Researcher: What surface does this 74-residue minibinder cover on its target, an actinomycete adenine phosphoribosyltransferase?

Target: MIREQASNHVHKLMDSYPGFPSPGILFRDLTPVFADPIAFRAVIDALMHDALTADGAADVVAIAGVEARGFLLAAAGAYSAGLGVVAVRKAGKLPGDVLAQSYDLEYGTAELELHEGRLPAGSRVLLVDDLLATGGTLAAAASLVERAGYVVAGIRIVLELDGLGGRDRLTGYDVQSIAHC

Starting binder: MTEEEKRQAKYRKAANEFADLAKKELGIDILKKDENGEVIFNEKGKAVLDEEFEKSSPQDQDEFAGLLKLHLNQ

Computed backbone of the complex, before any changes:
Amino acid sequence: MIREQASNHVHKLMDSYPGFPSPGILFRDLTPVFADPIAFRAVIDALMHDALTADGAADVVAIAGVEARGFLLAAAGAYSAGLGVVAVRKAGKLPGDVLAQSYDLEYGTAELELHEGRLPAGSRVLLVDDLLATGGTLAAAASLVERAGYVVAGIRIVLELDGLGGRDRLTGYDVQSIAHC
Amino acid sequence: MTEEEKRQAKYRKAANEFADLAKKELGIDILKKDENGEVIFNEKGKAVLDEEFEKSSPQDQDEFAGLLKLHLNQ
Repeated sequence: MIREQASNHVHKLMDSYPGFPSPGILFRDLTPVFADPIAFRAVIDALMHDALTADGAADVVAIAGVEARGFLLAAAGAYSAGLGVVAVRKAGKLPGDVLAQSYDLEYGTAELELHEGRLPAGSRVLLVDDLLATGGTLAAAASLVERAGYVVAGIRIVLELDGLGGRDRLTGYDVQSIAHC
Repeated sequence: MTEEEKRQAKYRKAANEFADLAKKELGIDILKKDENGEVIFNEKGKAVLDEEFEKSSPQDQDEFAGLLKLHLNQ
């Protein structure tokens, strides 16, 4: 019911851009969902509910999000649940000790990173993001969280694009999605 | 050639075809190319993202890659 209500908000409010950037493509944009205060709260509540109410989920200490839109979800979810945030960002010019992980987008590759040492080893972290398509970025983010010494307690997604192999890329993790296309 | 070298050659050929199709069909530069229009590979033999495409969010990158994959499989 909570997830179903959030899913209805996502489907009602998300933008779809047929033919963007070119004919035959249907691009989805979730920012109208996040701009609506009722929908955004429903989405955050749904993202947190199952992961924080099951046995063992009470041990989650932080929410990890991938830049930039994942930061919005992680910050709101962590604030609402009284938890910390782990920022996973594109590799860049961060000072200090960072852990980096490449991700594959079929034939292309890039890098994500996070600051290690922010939490004790063994800390349980929930990974959130707005969209799951091929799963390359989330697989890399999950790998980074684990390489930092943490446990990925679950992966929570606002919109999953079925048929693109993303869920299969994340086999072994507890992946839950609010809405599907 | 060794089996690994054959596998890498097939990967490089496929990456160039993927980049050409992305440009032709979707009008986007997804992989970085040299001045001869050939995809650039890093020291691990992996294709490198186009500089402008790399600036987009990881979520947008994942979405475009998935949609291109679906488009090419029709």

Modeller: It covers a pocket lined with polar groups and flanked by loops bearing aromatic and aliphatic side chains. The binder's second helix reaches in, while its first helix and connecting loop meet the rim. All structures and binding effects here come from computation, not measurement.

Researcher: Binder L31, in the connecting loop, rests against target Y107. Does the L31N variant bind less well than the starting design?

Modeller: Yes, less well by prediction, and no reliable pose emerges. Asparagine is probably too polar to replace leucine against an aromatic ring.

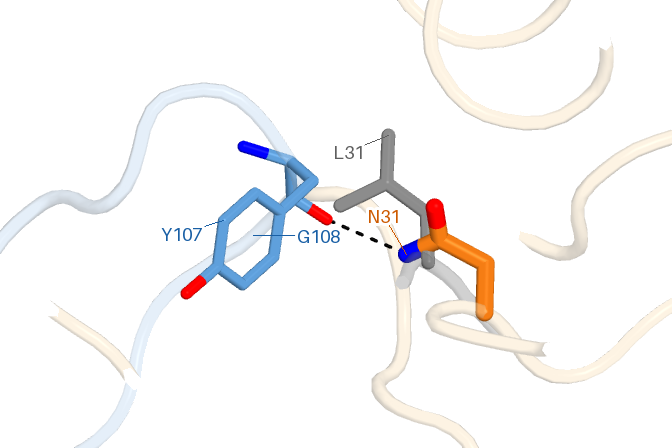
L31N near target Y107 and G108, with the old side chain gray, the new one orange and target residues blue. Each close-up shows one of several predicted models, with close polar atoms joined by dashes; a bond that most other predictions lack is treated as absent in the text.

Researcher: F53, in the same loop, only grazes target L105. Does F53Y reduce binding?

Modeller: Yes, it is predicted to, and the pose becomes uncertain. So slight a contact doesn't explain this; perhaps the added hydroxyl disturbs the binder's own packing.

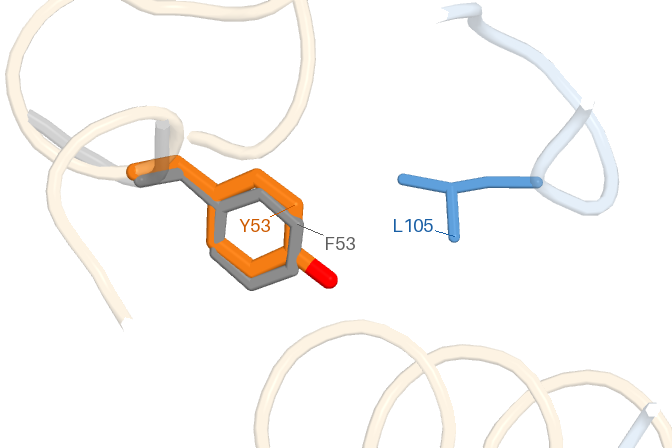
F53Y beside target L105.

Researcher: Binder L49 lies against target L105, G108 and T109, D60 forms a salt bridge with target R69, and F64 meets target P21 and F27. Explain what L49Q/D60Y/F64N does.

Modeller: It severely impairs predicted binding, leaving no trustworthy pose. Hydrophobic side chains turn polar and a charge pair is removed, but their effects can't be separated.

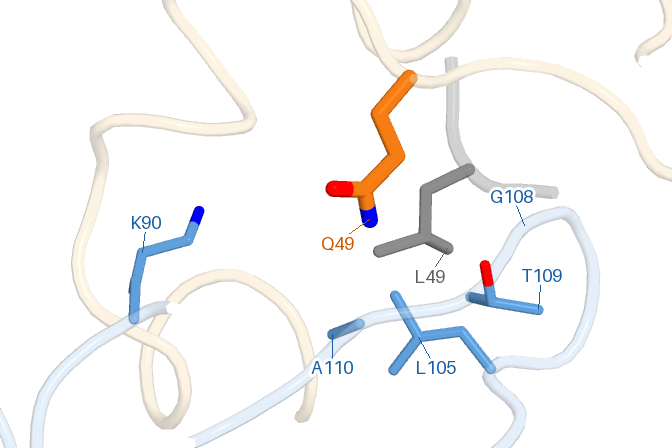
L49Q near target L105, G108 and T109.

Researcher: Binder S57 skims target R69, L70 touches target L164, and H71 brushes target P23, G24 and I25. Is the S57A/L70V/H71F version a better binder?

Modeller: Yes, much better in the predictions, and it becomes the best design so far. A57 lightly touches target A68 and R69, V70 meets I25 and L164, and F71 grazes P21. Binder L21 also gains target P21. These modest changes don't explain so large a gain, and no mutation can be singled out.

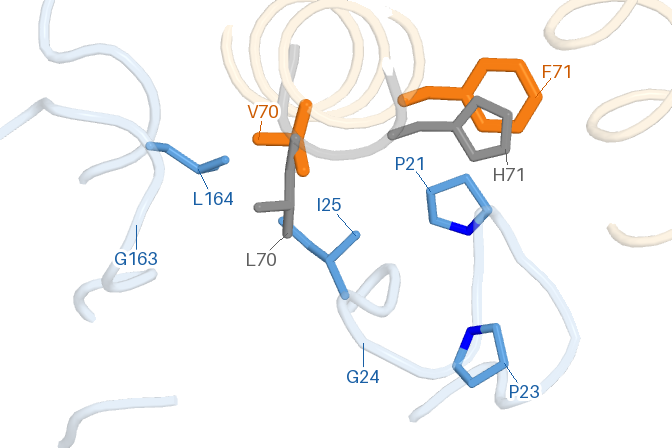
L70V and H71F near target P21, I25 and L164.

Researcher: In that design, binder L49 sits against target Y107. Does L49D bind less well?

Modeller: Yes, far less well by prediction, with no dependable pose. Burying a carboxylate against the ring is probably costly, which also fits the earlier variant with a polar glutamine here.

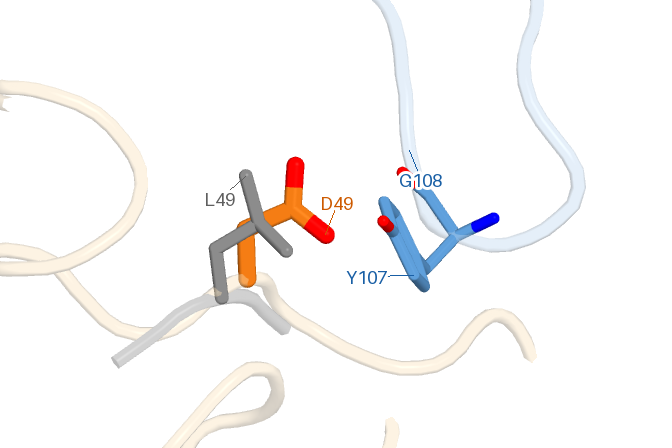
L49D near target Y107 and G108, with the variant laid onto the earlier design's pose.

Researcher: E25, on the binder's first helix, touches target G19 and F20. Does E25H reduce binding?

Modeller: No, predicted binding holds, so the best design so far stays. Histidine touches the same residues, although binder L21 loses target P21. The negative charge seems dispensable here.

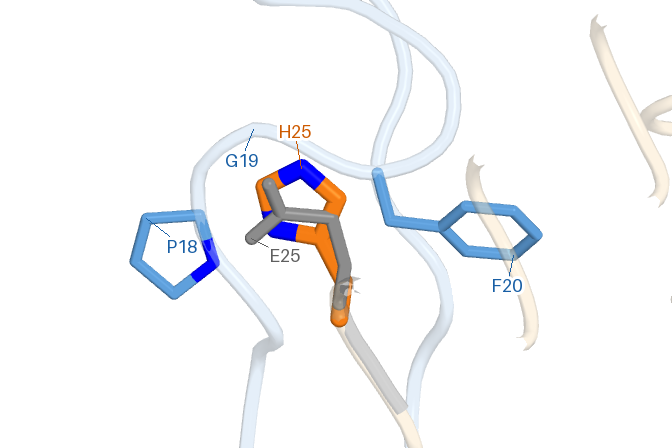
E25H beside target P18, G19 and F20.

Researcher: On the second helix, Q59 hydrogen-bonds to target D129 and the backbone of V66 and E67. D62 bonds to the target's T134–T137 loop, and L67 contacts target P21, I25 and F27. What does Q59K/D62E/L67A do?

Modeller: It greatly impairs modelled binding. K59 forms a salt bridge with target D129 and bonds to the L131 backbone, but gives up V66 and E67. E62 still binds the loop, and A67 touches target F20, P21 and F27. Binder P58 loses target V66, and binder E63 loses its bond to target R28. Longer side chains may crowd the pocket while alanine underfills its patch; the new salt bridge doesn't rescue the combination.

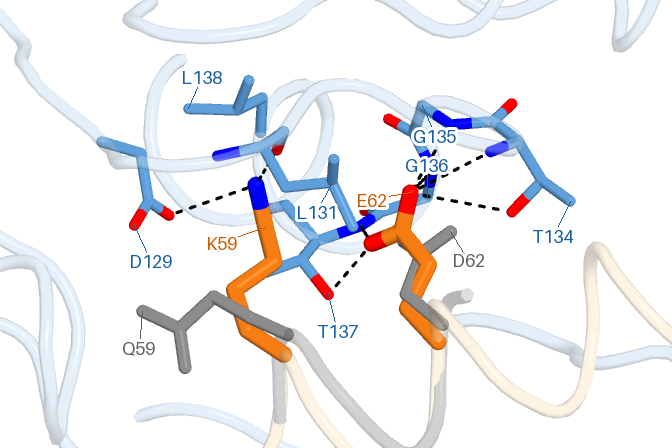
D62E and Q59K near target D129, L131 and T134–T137.

Researcher: Binder L26 contacts target Y17, F20 and F27, and P58 nestles among target V66, E67, K90 and L112. Binder A65 touches target L105 and Y107, bonding to the latter through its backbone. Is L26P/P58V/A65V a better binder?

Modeller: No, it is predicted to be much poorer, and its placement is unreliable. Proline could distort the first helix, and either valine could fit badly, but none is isolated.

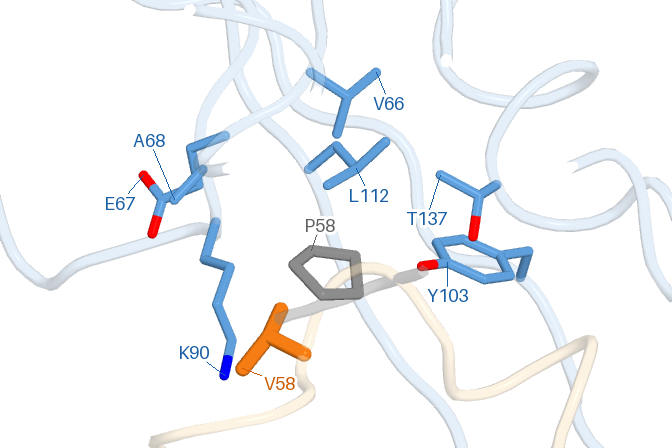
P58V near target V66, E67, K90 and L112, with the variant laid onto the earlier design's pose.

Researcher: Binder L21 leans on target F20 and P21. Does L21M bind less well?

Modeller: No, about as well in the model, and it isn't carried forward. Methionine keeps those contacts, as might be expected of a similar hydrophobic residue. Binder K46 picks up target Y107 and G108 without evident benefit.

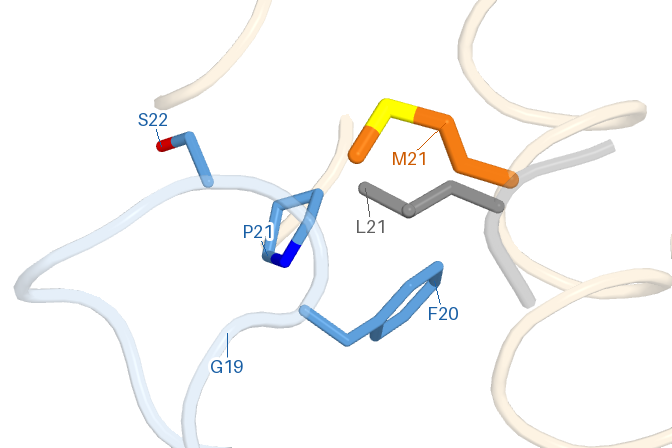
L21M beside target F20 and P21.

Researcher: The backbones of binder E54 and S56 bond to target K90, D62 holds the target's T134 loop, and L68 touches target E106. Does E54K/S56T/D62E/L68M reduce binding?

Modeller: Yes, the prediction is weaker binding. The K90 bonds persist, E62 trades target G136 for G135 and A133, and M68 shifts to target Y107. Binder L26 loses target Y17 and F27, and binder P58 loses target L112. Both D62E variants fare worse, hinting that the shorter aspartate fits better, though neither changes it alone.

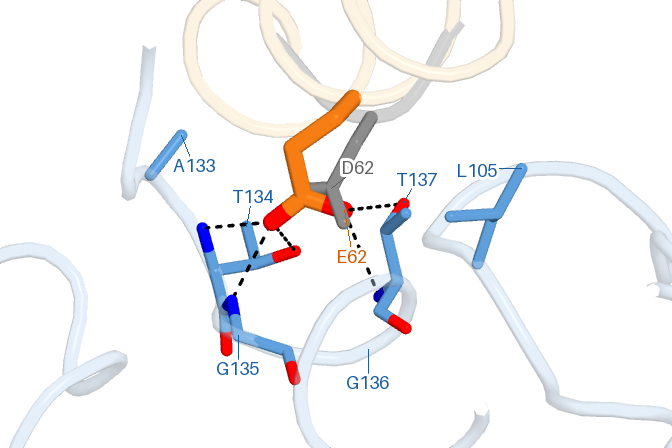
D62E beside target A133–T137.

Researcher: Binder E63 lies against target F27 and L161 and bonds to the R28 backbone. Explain what E63Y does.

Modeller: It enhances predicted binding, giving a new best design so far. Tyrosine keeps those interactions and adds target L131 and L164. A ring probably suits this hydrophobic recess better than a carboxylate, while the hydroxyl can still hydrogen-bond.

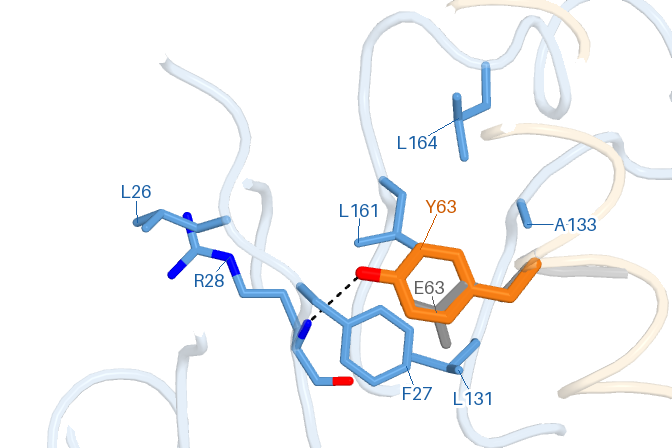
E63Y among target F27, R28, L131, L161 and L164.

Researcher: Binder K24 has no lasting target contact, E25 touches target F20, I30 meets target Y107, and V70 skims target G163 and L164. Is K24E/E25K/I30V/V70L a better binder?

Modeller: Yes, it is predicted to be, and all its mutations are carried forward. E24 still has no steady partner, K25 keeps target F20, V30 only grazes Y107, and the restored L70 settles against L164. Leucine's longer reach may help, but the others could contribute too.

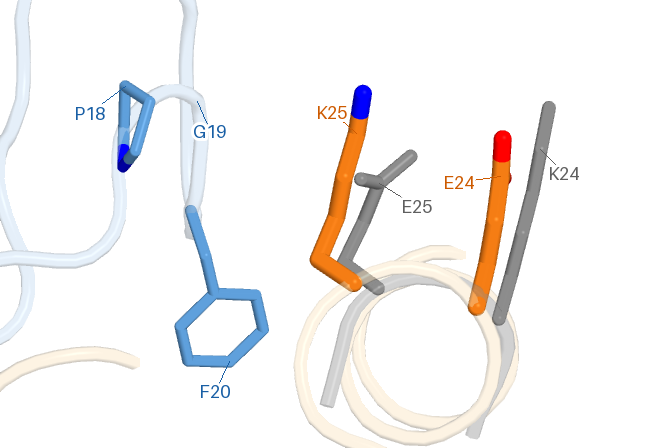
E25K and K24E near target P18, G19 and F20.

Researcher: Binder L21 now touches target F20, the S56 backbone bonds to target K90, and F64 sits among target F20, F27 and Y107. Does L21S/S56K/F64L bind less well than the best design so far?

Modeller: Yes, less well by prediction. Those contacts all survive, and S21 adds a bond to the target's P21 backbone, so the contacts alone don't explain it. Smaller side chains at 21 and 64 may cover the target's rings less fully.

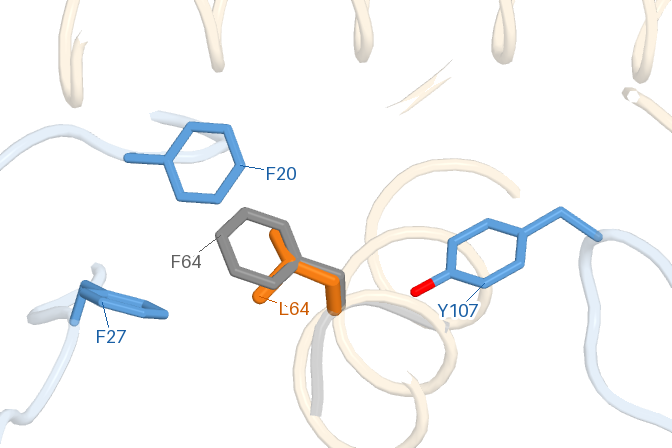
F64L among target F20, F27 and Y107.

Researcher: Binder L31 rests on target Y107, P58 remains among target V66, E67, K90 and L112, and L72 touches target E106. Does L31D/P58I/L72K reduce binding?

Modeller: Yes, sharply in the predictions, with no credible pose. Aspartate at 31 echoes the polar L31N, and isoleucine may crowd the proline's niche, though the blame can't be assigned.

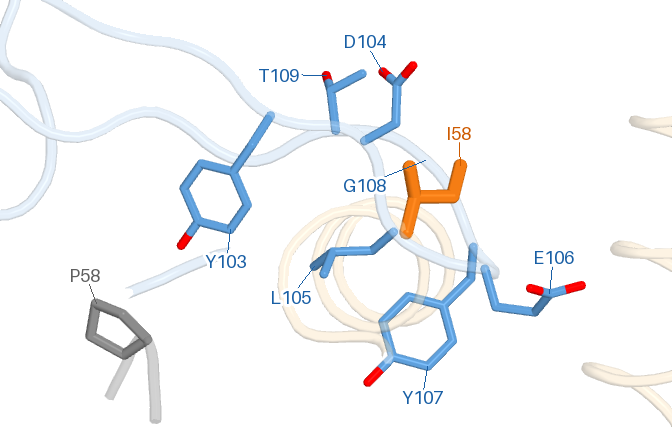
P58I with target Y103–T109, the variant laid onto the earlier design's pose.

Researcher: Binder Y11 bonds to the backbone of target E106, A22 and K25 touch target F20, and P58 occupies the same niche. What does Y11H/A22F/K25L/P58R do?

Modeller: It heavily impairs computed binding, and the pose is unresolved. Arginine would bring bulk and positive charge near target K90, while phenylalanine might crowd target F20. Every P58 replacement accompanies a large loss, but always alongside other mutations.

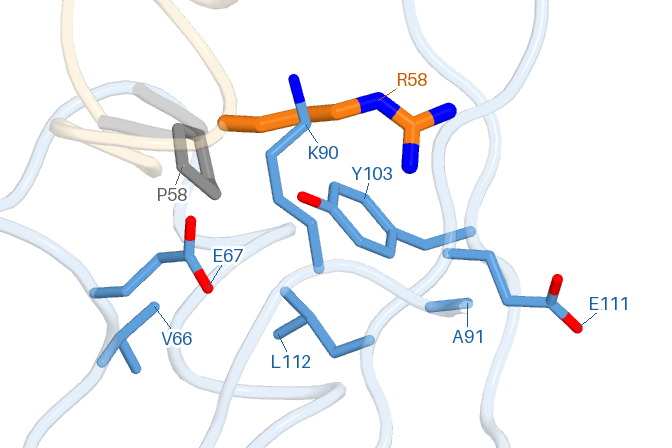
P58R near target V66, E67, K90 and L112, with the variant laid onto the earlier design's pose.

Researcher: Which design is best overall?

Modeller: The one carrying K24E/E25K/I30V/S57A/E63Y/H71F, with position 70 back at leucine. It has a confidently modelled interface and is predicted to bind far better than the start.

Final binder: MTEEEKRQAKYRKAANEFADLAKEKLGIDVLKKDENGEVIFNEKGKAVLDEEFEKSAPQDQDYFAGLLKLFLNQ

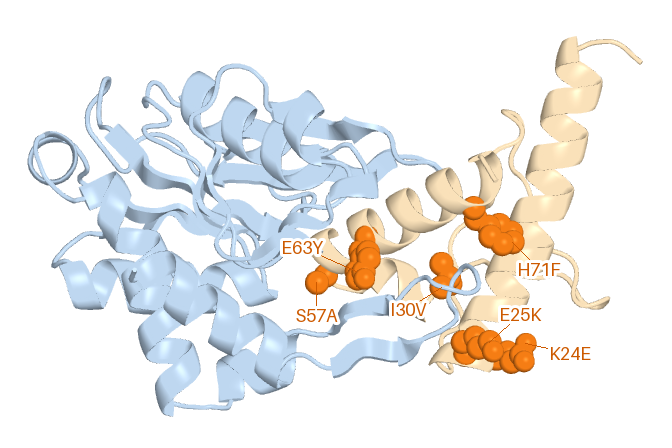
The whole final complex, with the target pale blue, the binder pale orange and side chains that differ from the start as orange spheres.

Researcher: So what does this target want from a binder?

Modeller: The predictions favor a polar center with hydrophobic surroundings. In the pocket, binder Q59 bonds to target D129, D60 pairs with target R69, and D62 holds the target's T134 loop, while the backbone of binder 54–56 engages target K90. Compact P58 and A65 appear worth keeping, though the evidence for these positions comes from combined mutations.

Around that center, single mutations support tyrosine at binder 63, in the recess by target F27 and L161, and leucines at binder 31 and 49, against target Y107. Binder F18, L26, F64 and L67 cover the target's F20–F27 stretch, and L70 meets target L164. Binder 21 tolerates methionine, and 25 accepts varied polar residues. The predictions argue against polar replacements at 31 or 49, tyrosine at 53 and, less certainly, longer side chains at 58, 59 or 62.